The starting design is a nanobody (VHH) modelled against a tetratricopeptide repeat protein from Bacteroidales, with all three CDR loops resting on a mostly helical surface. Nothing here has been tested at the bench: the structures and outcomes are all model predictions.

Target, possibly one domain of the full protein: MTLPTEITHLIDKNEIEEAIVAITRLIENSHDNACLFFERGRLFWRLERRRDAISDYARAAELDPSSPAAEALEQAMTIMQFYDKSRYNP

Starting binder: QVQLQESGGGLVQAGGSLRLSCAASRSTSSILDMNWYRQPPGMQRELVATIMFGITTNYADSVKGRFTISRDRARNTVYLQMNSLKPEDTGVYYCNAIGRRLRSTKEYDYWGQGTQVTVSS

Here is the predicted structure of the unmutated complex.
């Protein structure tokens, strides 16, 4: 459930987009790893790419319902509904 | 680049049912939402149903209770089950996907070719 050291180093250096690219390569090799989707979701959220983050949280929660992503998803959906109602109530 | 292929349209009597399918090709773009639109004869295209992030559904008031959007992740396919069809449901139905590329904040629309649904009275 932990990220490889090279990715955590990128995050520590605030190279968030490169960390996302690196996690994406890992996901391409392991499509059912909930931790990878959750961690990428957190990075997308940090970049204010809310819809990408929610998509990843949703995938992580589907893969592992006990994942922290389930709570993250609920919180993120609440925030998105407050800020962007055009997609929910056209 | 996401390619969308609709199927399942046709002619049906009022009160009948149809199930539309939209198969999405594999792509480097992430698919955030899948939508069904329709264009009735002589009218503008209108949103019918949406499934966001693969989990959150929403429907136009005119179809609530009659239409259901669902997803088959294994087949990368989205369905629109249409029950209790009315002549006013006649139109071309389009599948639409909203996607994003990894290094871009821009969202991209992808559209299928459309499938005709005709409901006779």
């Amino acid at each position: 459930m932990t990220l490889p050291t090279e990715i955590t180093h990128l995050i520590d250096k605030n190279e968030i987009e490169e960390a996302i690219v690196a996690i994406t390569r890992l996901i391409e090799n392991s499509h059912d790893n909930a931790c990878l989707f959750f961690e990428r979701g957190r990075l997308f959220w940090r970049l204010e790419r809310r819809r990408d983050a929610i998509s990843d949280y949703a995938r992580a929660a589907e893969l592992d319902p006990s994942s922290p992503a389930a709570e993250a998803l609920e919180q993120a959906m609440t925030i998105m509904q407050f800020y962007d109602k055009s997609r929910y109530n056209p | 680049q996401v390619q969308l292929q609709e199927s399942g349209g046709g002619l049906v009597q009022a009160g009948g049912s149809l199930r539309l399918s939209c198969a999405a090709s594999r792509s480097t773009s992430s698919i955030l939402d899948m939508n069904w639109y329709r264009q009735p004869p002589g009218m503008q295209r209108e949103l019918v149903a949406t499934i966001m992030f693969g989990i959150t559904t929403n429907y136009a008031d005119s179809v609530k209770g009659r239409f259901t959007i669902s997803r088959d992740r294994a087949r990368n396919t989205v369905y629109l089950q249409m029950n209790s069809l009315k002549p006013e449901d006649t139109g071309v139905y389009y599948c639409n996907a909203i996607g994003r590329r990894l290094r871009s904040t821009k969202e991209y629309d992808y559209w299928g070719q459309g499938t005709q649904v005709t409901v006779s009275s």

Numbering runs sequentially along each chain, without an antibody scheme, and residues belong to the binder unless marked as the target's.

Target Arg51 is the hub: Asp33 and Glu107 form salt bridges with it, while Leu32 and Phe53 lie against it. CDR2 supplies a hydrophobic face through Met52, Phe53 and Ile55. In CDR3, residues 101, 102 and 104 make backbone hydrogen bonds with target Arg49.

The first variant combines Met52→Ile with Ile98→Lys, and the predicted verdict is strongly detrimental. Met52 rests against target Tyr88, while Ile98 only grazes target Arg51 and Arg87. The variant cannot be placed reliably, so its contacts are unknown. A branched residue may fit poorly against the tyrosine, or the lysine may be repelled by the arginines.

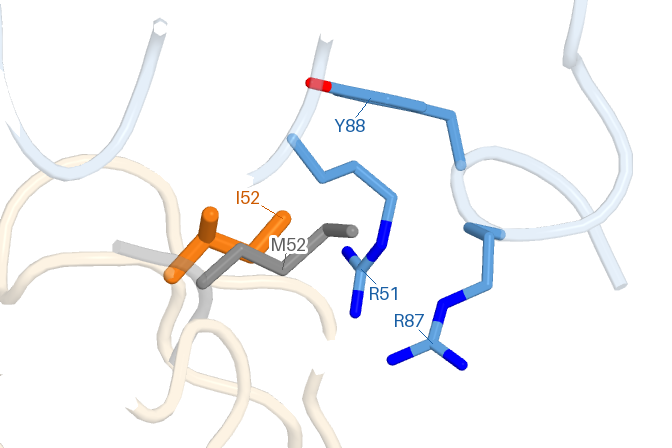
Met52→Ile laid onto the earlier pose, with the old side chain gray, the new one orange, and target Arg51, Arg87 and Tyr88 blue. Here and below, any dashes link polar atoms that lie close in one sampled model; the description keeps to bonds found in a majority of the models.

With Met52→Ser alone, the binder is predicted to grip the target worse. No dependable pose emerges, but serine is short and polar, and probably cannot replace methionine's long, flexible side chain against the ring of target Tyr88.

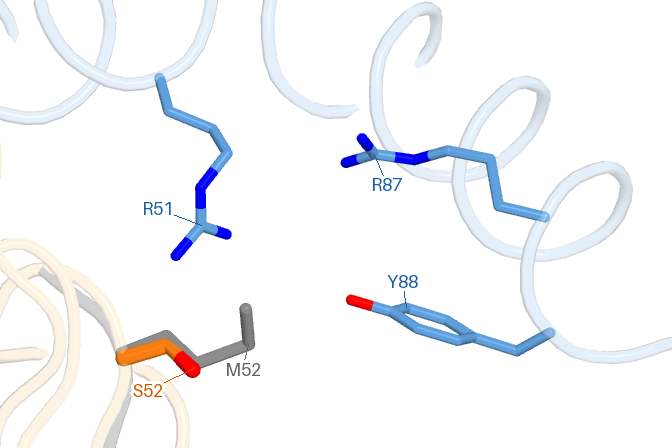
Met52→Ser beside target Arg51, Arg87 and Tyr88.

If we make Ile31→Val, Leu32→Gln and Ile98→Tyr, affinity is expected to decrease. Of the original residues, only Leu32 makes substantial contact, against target Arg51. Glutamine may spoil that packing, or tyrosine may crowd the area, but an uncertain pose leaves the cause open.

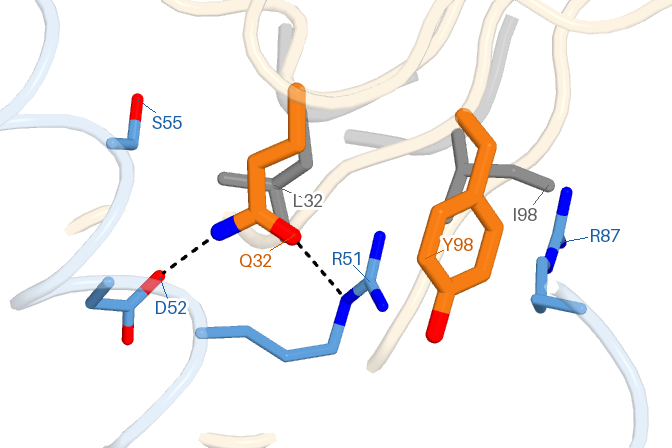
Leu32→Gln and Ile98→Tyr near target Arg51, Asp52, Ser55 and Arg87.

For Arg100→Gln with Arg103→Ser, the computed verdict is detrimental. Arg100 forms a salt bridge with target Asp52, despite sitting close to target Arg49 and Arg51, and Arg103 forms another with target Glu18. Neutral replacements give up both, which may be why the variant finds no convincing placement.

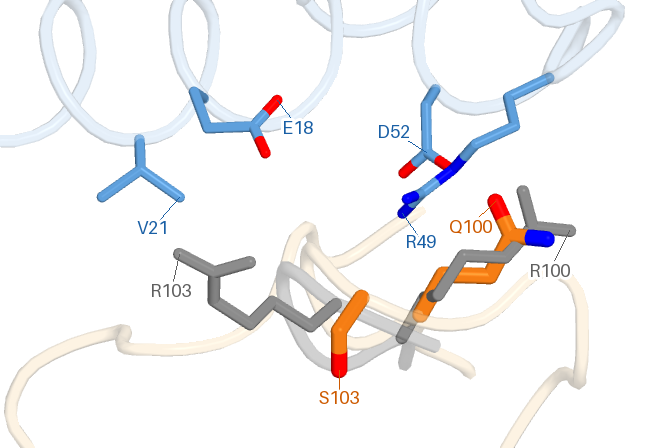
Arg100→Gln and Arg103→Ser with target Glu18, Val21, Arg49 and Asp52.

With Phe53→Tyr and Ile98→Trp, the modelled grip is weaker. Phe53 nestles among target Arg51, Ile54, Ser55, Met77 and Met80. A hydroxyl could be costly to bury in that largely nonpolar site, and tryptophan could be too bulky at 98. There is no trustworthy pose to distinguish the two.

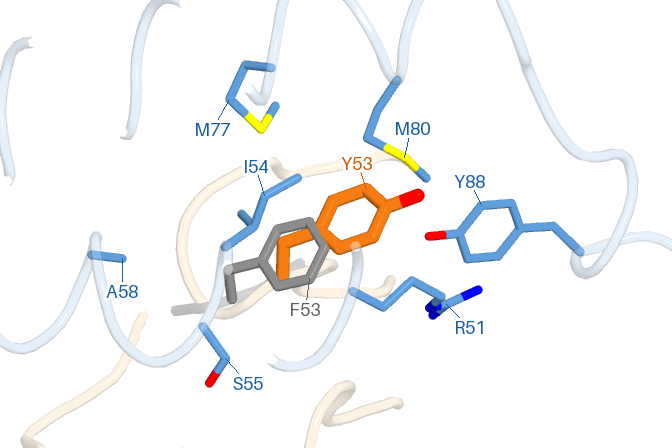
Phe53→Tyr among target Arg51, Ile54, Ser55, Met77 and Met80.

Given Ser104→Lys, affinity is predicted to increase. Position 104 keeps its backbone hydrogen bond with target Arg49 and gains no contact, so the lysine's own interactions do not explain the result. Elsewhere, Arg100 is no longer close to target Arg51, which may ease repulsion. This becomes the best design so far.

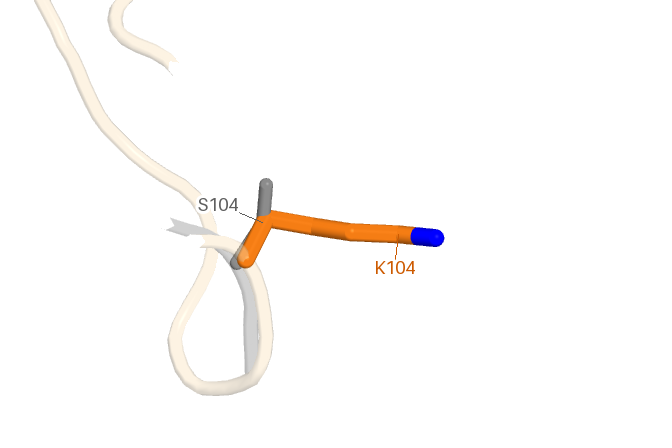
Ser104→Lys, with no target residue near enough to be drawn.

Adding Arg100→Ser, Leu102→Ile and Arg103→Ser is predicted to be beneficial. Ser100 replaces the salt bridge to target Asp52 with a hydrogen bond and removes a positive charge beside target Arg49, against which Thr105 now packs. Leu102 touches target Ile20, Val21, Thr24 and Phe44; Ile102 keeps only the last, along with its backbone bond to target Arg49. Ser103 gives up the bridge to target Glu18.

Less repulsion is a plausible reason for the gain, though no edit is isolated. Evidently the two salt bridges are dispensable here, so their loss is at most part of the story in the earlier Gln100 variant. All three edits carry forward.

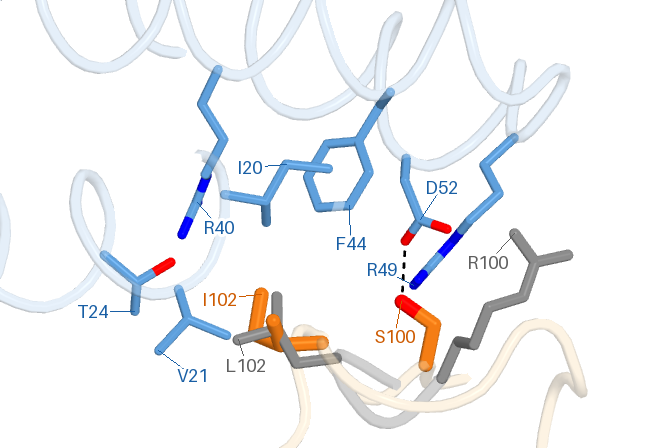
Leu102→Ile and Arg100→Ser with target Ile20, Val21, Thr24, Phe44, Arg49 and Asp52.

With Met52→Ser on this new background, the binder is expected to grip far worse. Met52 now lies against both Arg87 and Tyr88 of the target, and the serine variant again has no reliable pose. Two losses from the same single edit suggest that the methionine's packing matters.

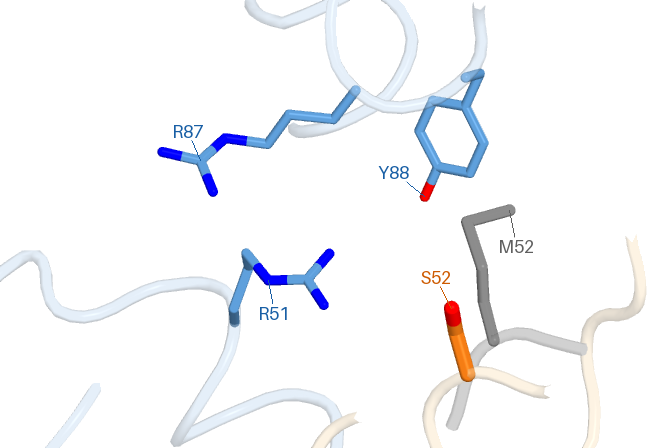
Met52→Ser near target Arg51, Arg87 and Tyr88.

If we make Glu107→Tyr, predicted affinity falls sharply. Glu107 both packs against target Arg51 and pairs with its charge. Tyrosine can stack on arginine but cannot form a salt bridge, which is the likely problem, although the variant's placement is unresolved.

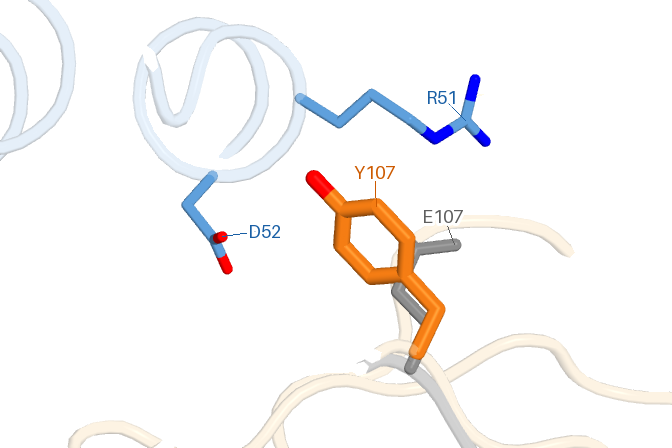
Glu107→Tyr beside target Arg51 and Asp52.

For Thr56→Ile with Lys104→Ser, the predicted verdict is beneficial. Thr56 hardly reaches target Met77, whereas Ile56 packs against it, a natural pairing of nonpolar side chains. Position 104 returns to serine with its backbone bond to target Arg49 intact. The new packing is the likelier explanation, since lysine was earlier preferred at 104, but the edits are not separated. Both enter the best design so far.

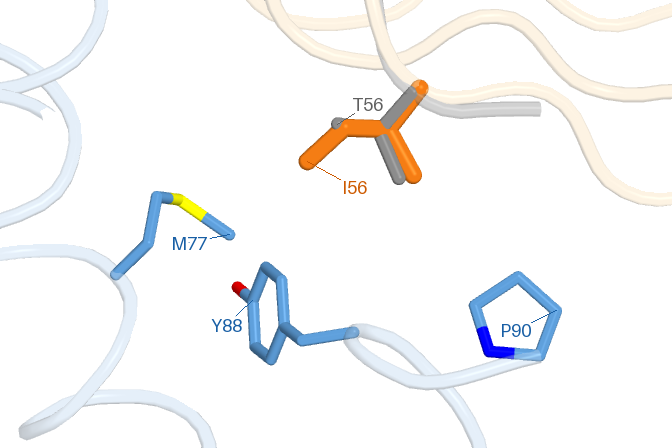
Thr56→Ile with target Met77, Tyr88 and Pro90.

With Phe53→Asp, Ile102→Met and Ser104→Leu, the computed grip is much weaker. In the best design so far, Phe53 contacts target Arg51, Ile54, Ser55, Met77 and Tyr88, and Ile102 has settled against target Ile20 and Thr24. Swapping a well-packed ring for a small charged group is my main suspect, but the variant has three edits and no credible pose.

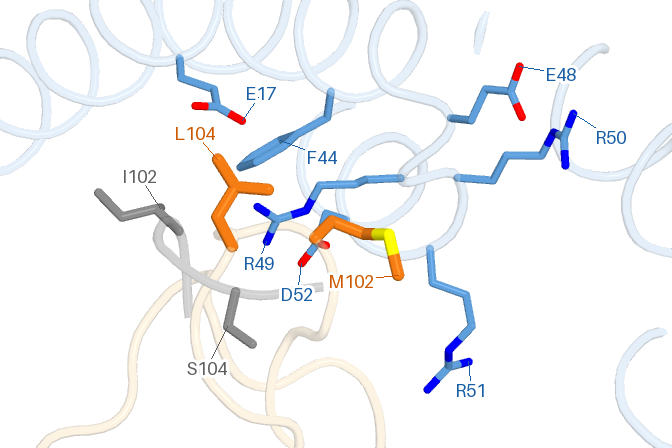
Ile102→Met and Ser104→Leu laid onto the earlier pose, near target Phe44, Glu48, Arg49 and Arg50.

Given Met52→Gln and Ser100→Arg, affinity is expected to drop steeply. Gln52 only brushes target Arg51 and Tyr88, losing methionine's packing on target Arg87 and Tyr88. Arg100 regains its salt bridge to target Asp52, but also its closeness to target Arg49 and Arg51. Phe53, Asn58 and Glu107 lose some packing too. Poorer hydrophobic contact and renewed repulsion may both contribute.

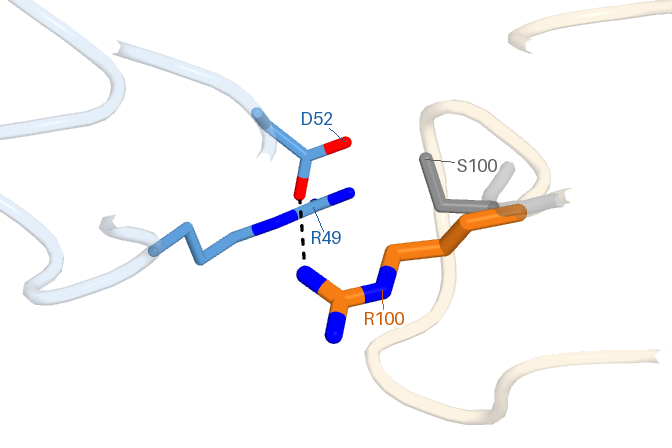
Ser100→Arg beside target Arg49 and Asp52.

The Ile56→Met and Asn58→Phe variant is computed to be strongly detrimental. Met56 still contacts target Met77, Phe58 still contacts target Pro90, and both now reach target Tyr88. These contacts do not explain the loss, and they show that touching more of the target need not improve a design.

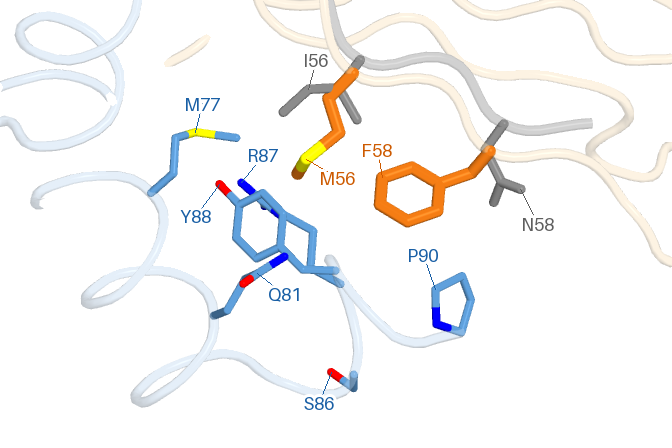
Ile56→Met and Asn58→Phe near target Met77, Tyr88 and Pro90.

With Ser30→Gly, Asp33→Ser and Ile56→Val, the binder is predicted to hold the target far less well. Ser30 is peripheral, but Asp33 bridges target Arg51 and Arg87, and Ile56 leans on target Met77. Losing the acid seems the most serious change, and the shorter valine may add to it. The pose is too uncertain to check either idea.

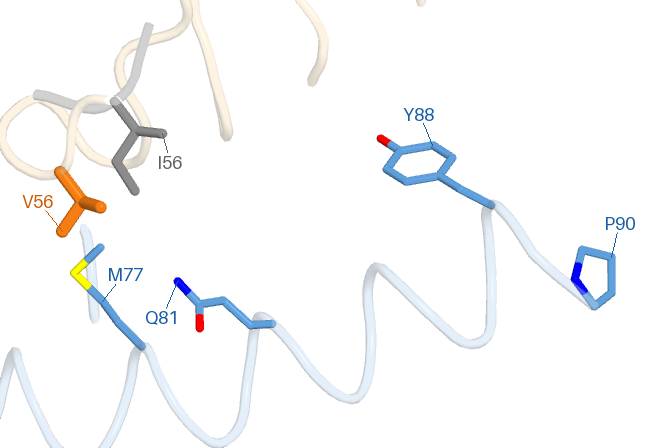
Ile56→Val with target Met77, Gln81, Tyr88 and Pro90.

If we make Leu32→Gly, Thr57→Asn and Ile102→Val, modelled affinity decreases greatly. Glycine removes the side chain lying against target Arg51, and valine shortens the one against target Ile20 and Thr24; Thr57 only skims target Pro90. Lost packing or a floppier CDR1 could be responsible, though no clear binding mode emerges.

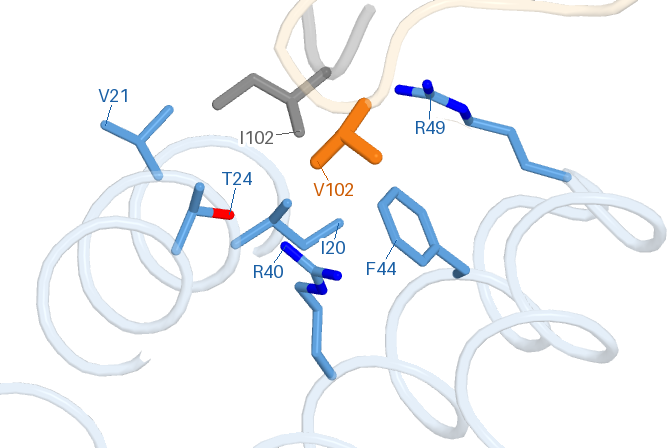
Ile102→Val near target Ile20, Val21, Thr24, Phe44 and Arg49.

For Asn58→Ser with Glu107→Lys, the predicted verdict is strongly detrimental. Ser58 loses the contact with target Pro90. Lys107 finds a salt bridge to target Asp52 but abandons target Arg51, and both Met52 and Phe53 lose their packing on target Tyr88. The new charge pair apparently cannot repay those losses.

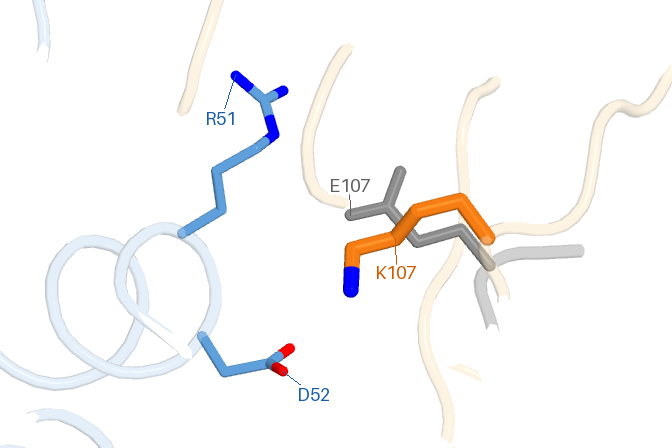
Glu107→Lys beside target Arg51 and Asp52.

The best design overall carries Thr56→Ile, Arg100→Ser, Leu102→Ile and Arg103→Ser, with position 104 back at serine. Its interface is modelled with confidence, and it is predicted to bind far better than the start.

Final binder: QVQLQESGGGLVQAGGSLRLSCAASRSTSSILDMNWYRQPPGMQRELVATIMFGIITNYADSVKGRFTISRDRARNTVYLQMNSLKPEDTGVYYCNAIGSRISSTKEYDYWGQGTQVTVSS

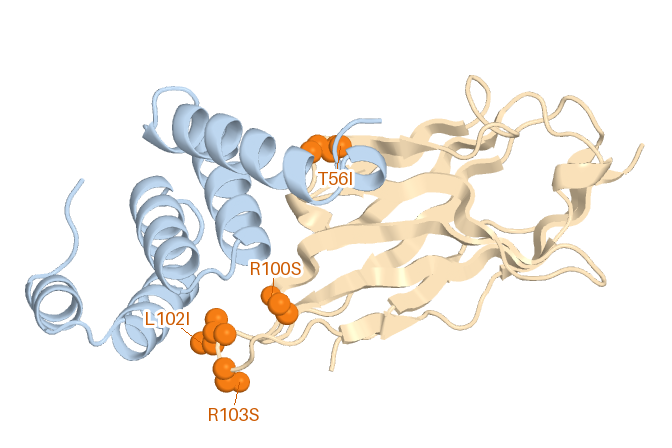
The final complex, with the target pale blue, the binder pale orange and the side chains that differ from the start as orange spheres.

For this target, the predictions favor acids facing its arginines: Asp33 for target Arg51 and Arg87, and Glu107 for target Arg51, with Leu32 packed alongside. They also favor a closely fitted hydrophobic CDR2, with Met52 on target Arg87 and Tyr88, Phe53 in the site around target Ile54 and Met77, Ile55 on target Leu73, and Ile56 on target Met77. Met52 and Glu107 have the cleanest support, because each is edited alone.

In CDR3, the favored arrangement is a small, neutral hydrogen-bonding residue at 100 for target Asp52, an aliphatic one at 102 for target Ile20 and Thr24, and intact backbone bonds to target Arg49. At the edges, Asn58 rests on target Pro90, and framework Arg71 and Arg73 pair with target Glu62.

The predictions argue against polar replacements at 52 or 53, removing either acid, and placing positive charge beside the target's arginines. Variants with larger residues at 98, or with methionine at 56 and phenylalanine at 58, also fare worse, though that evidence comes only from combined edits.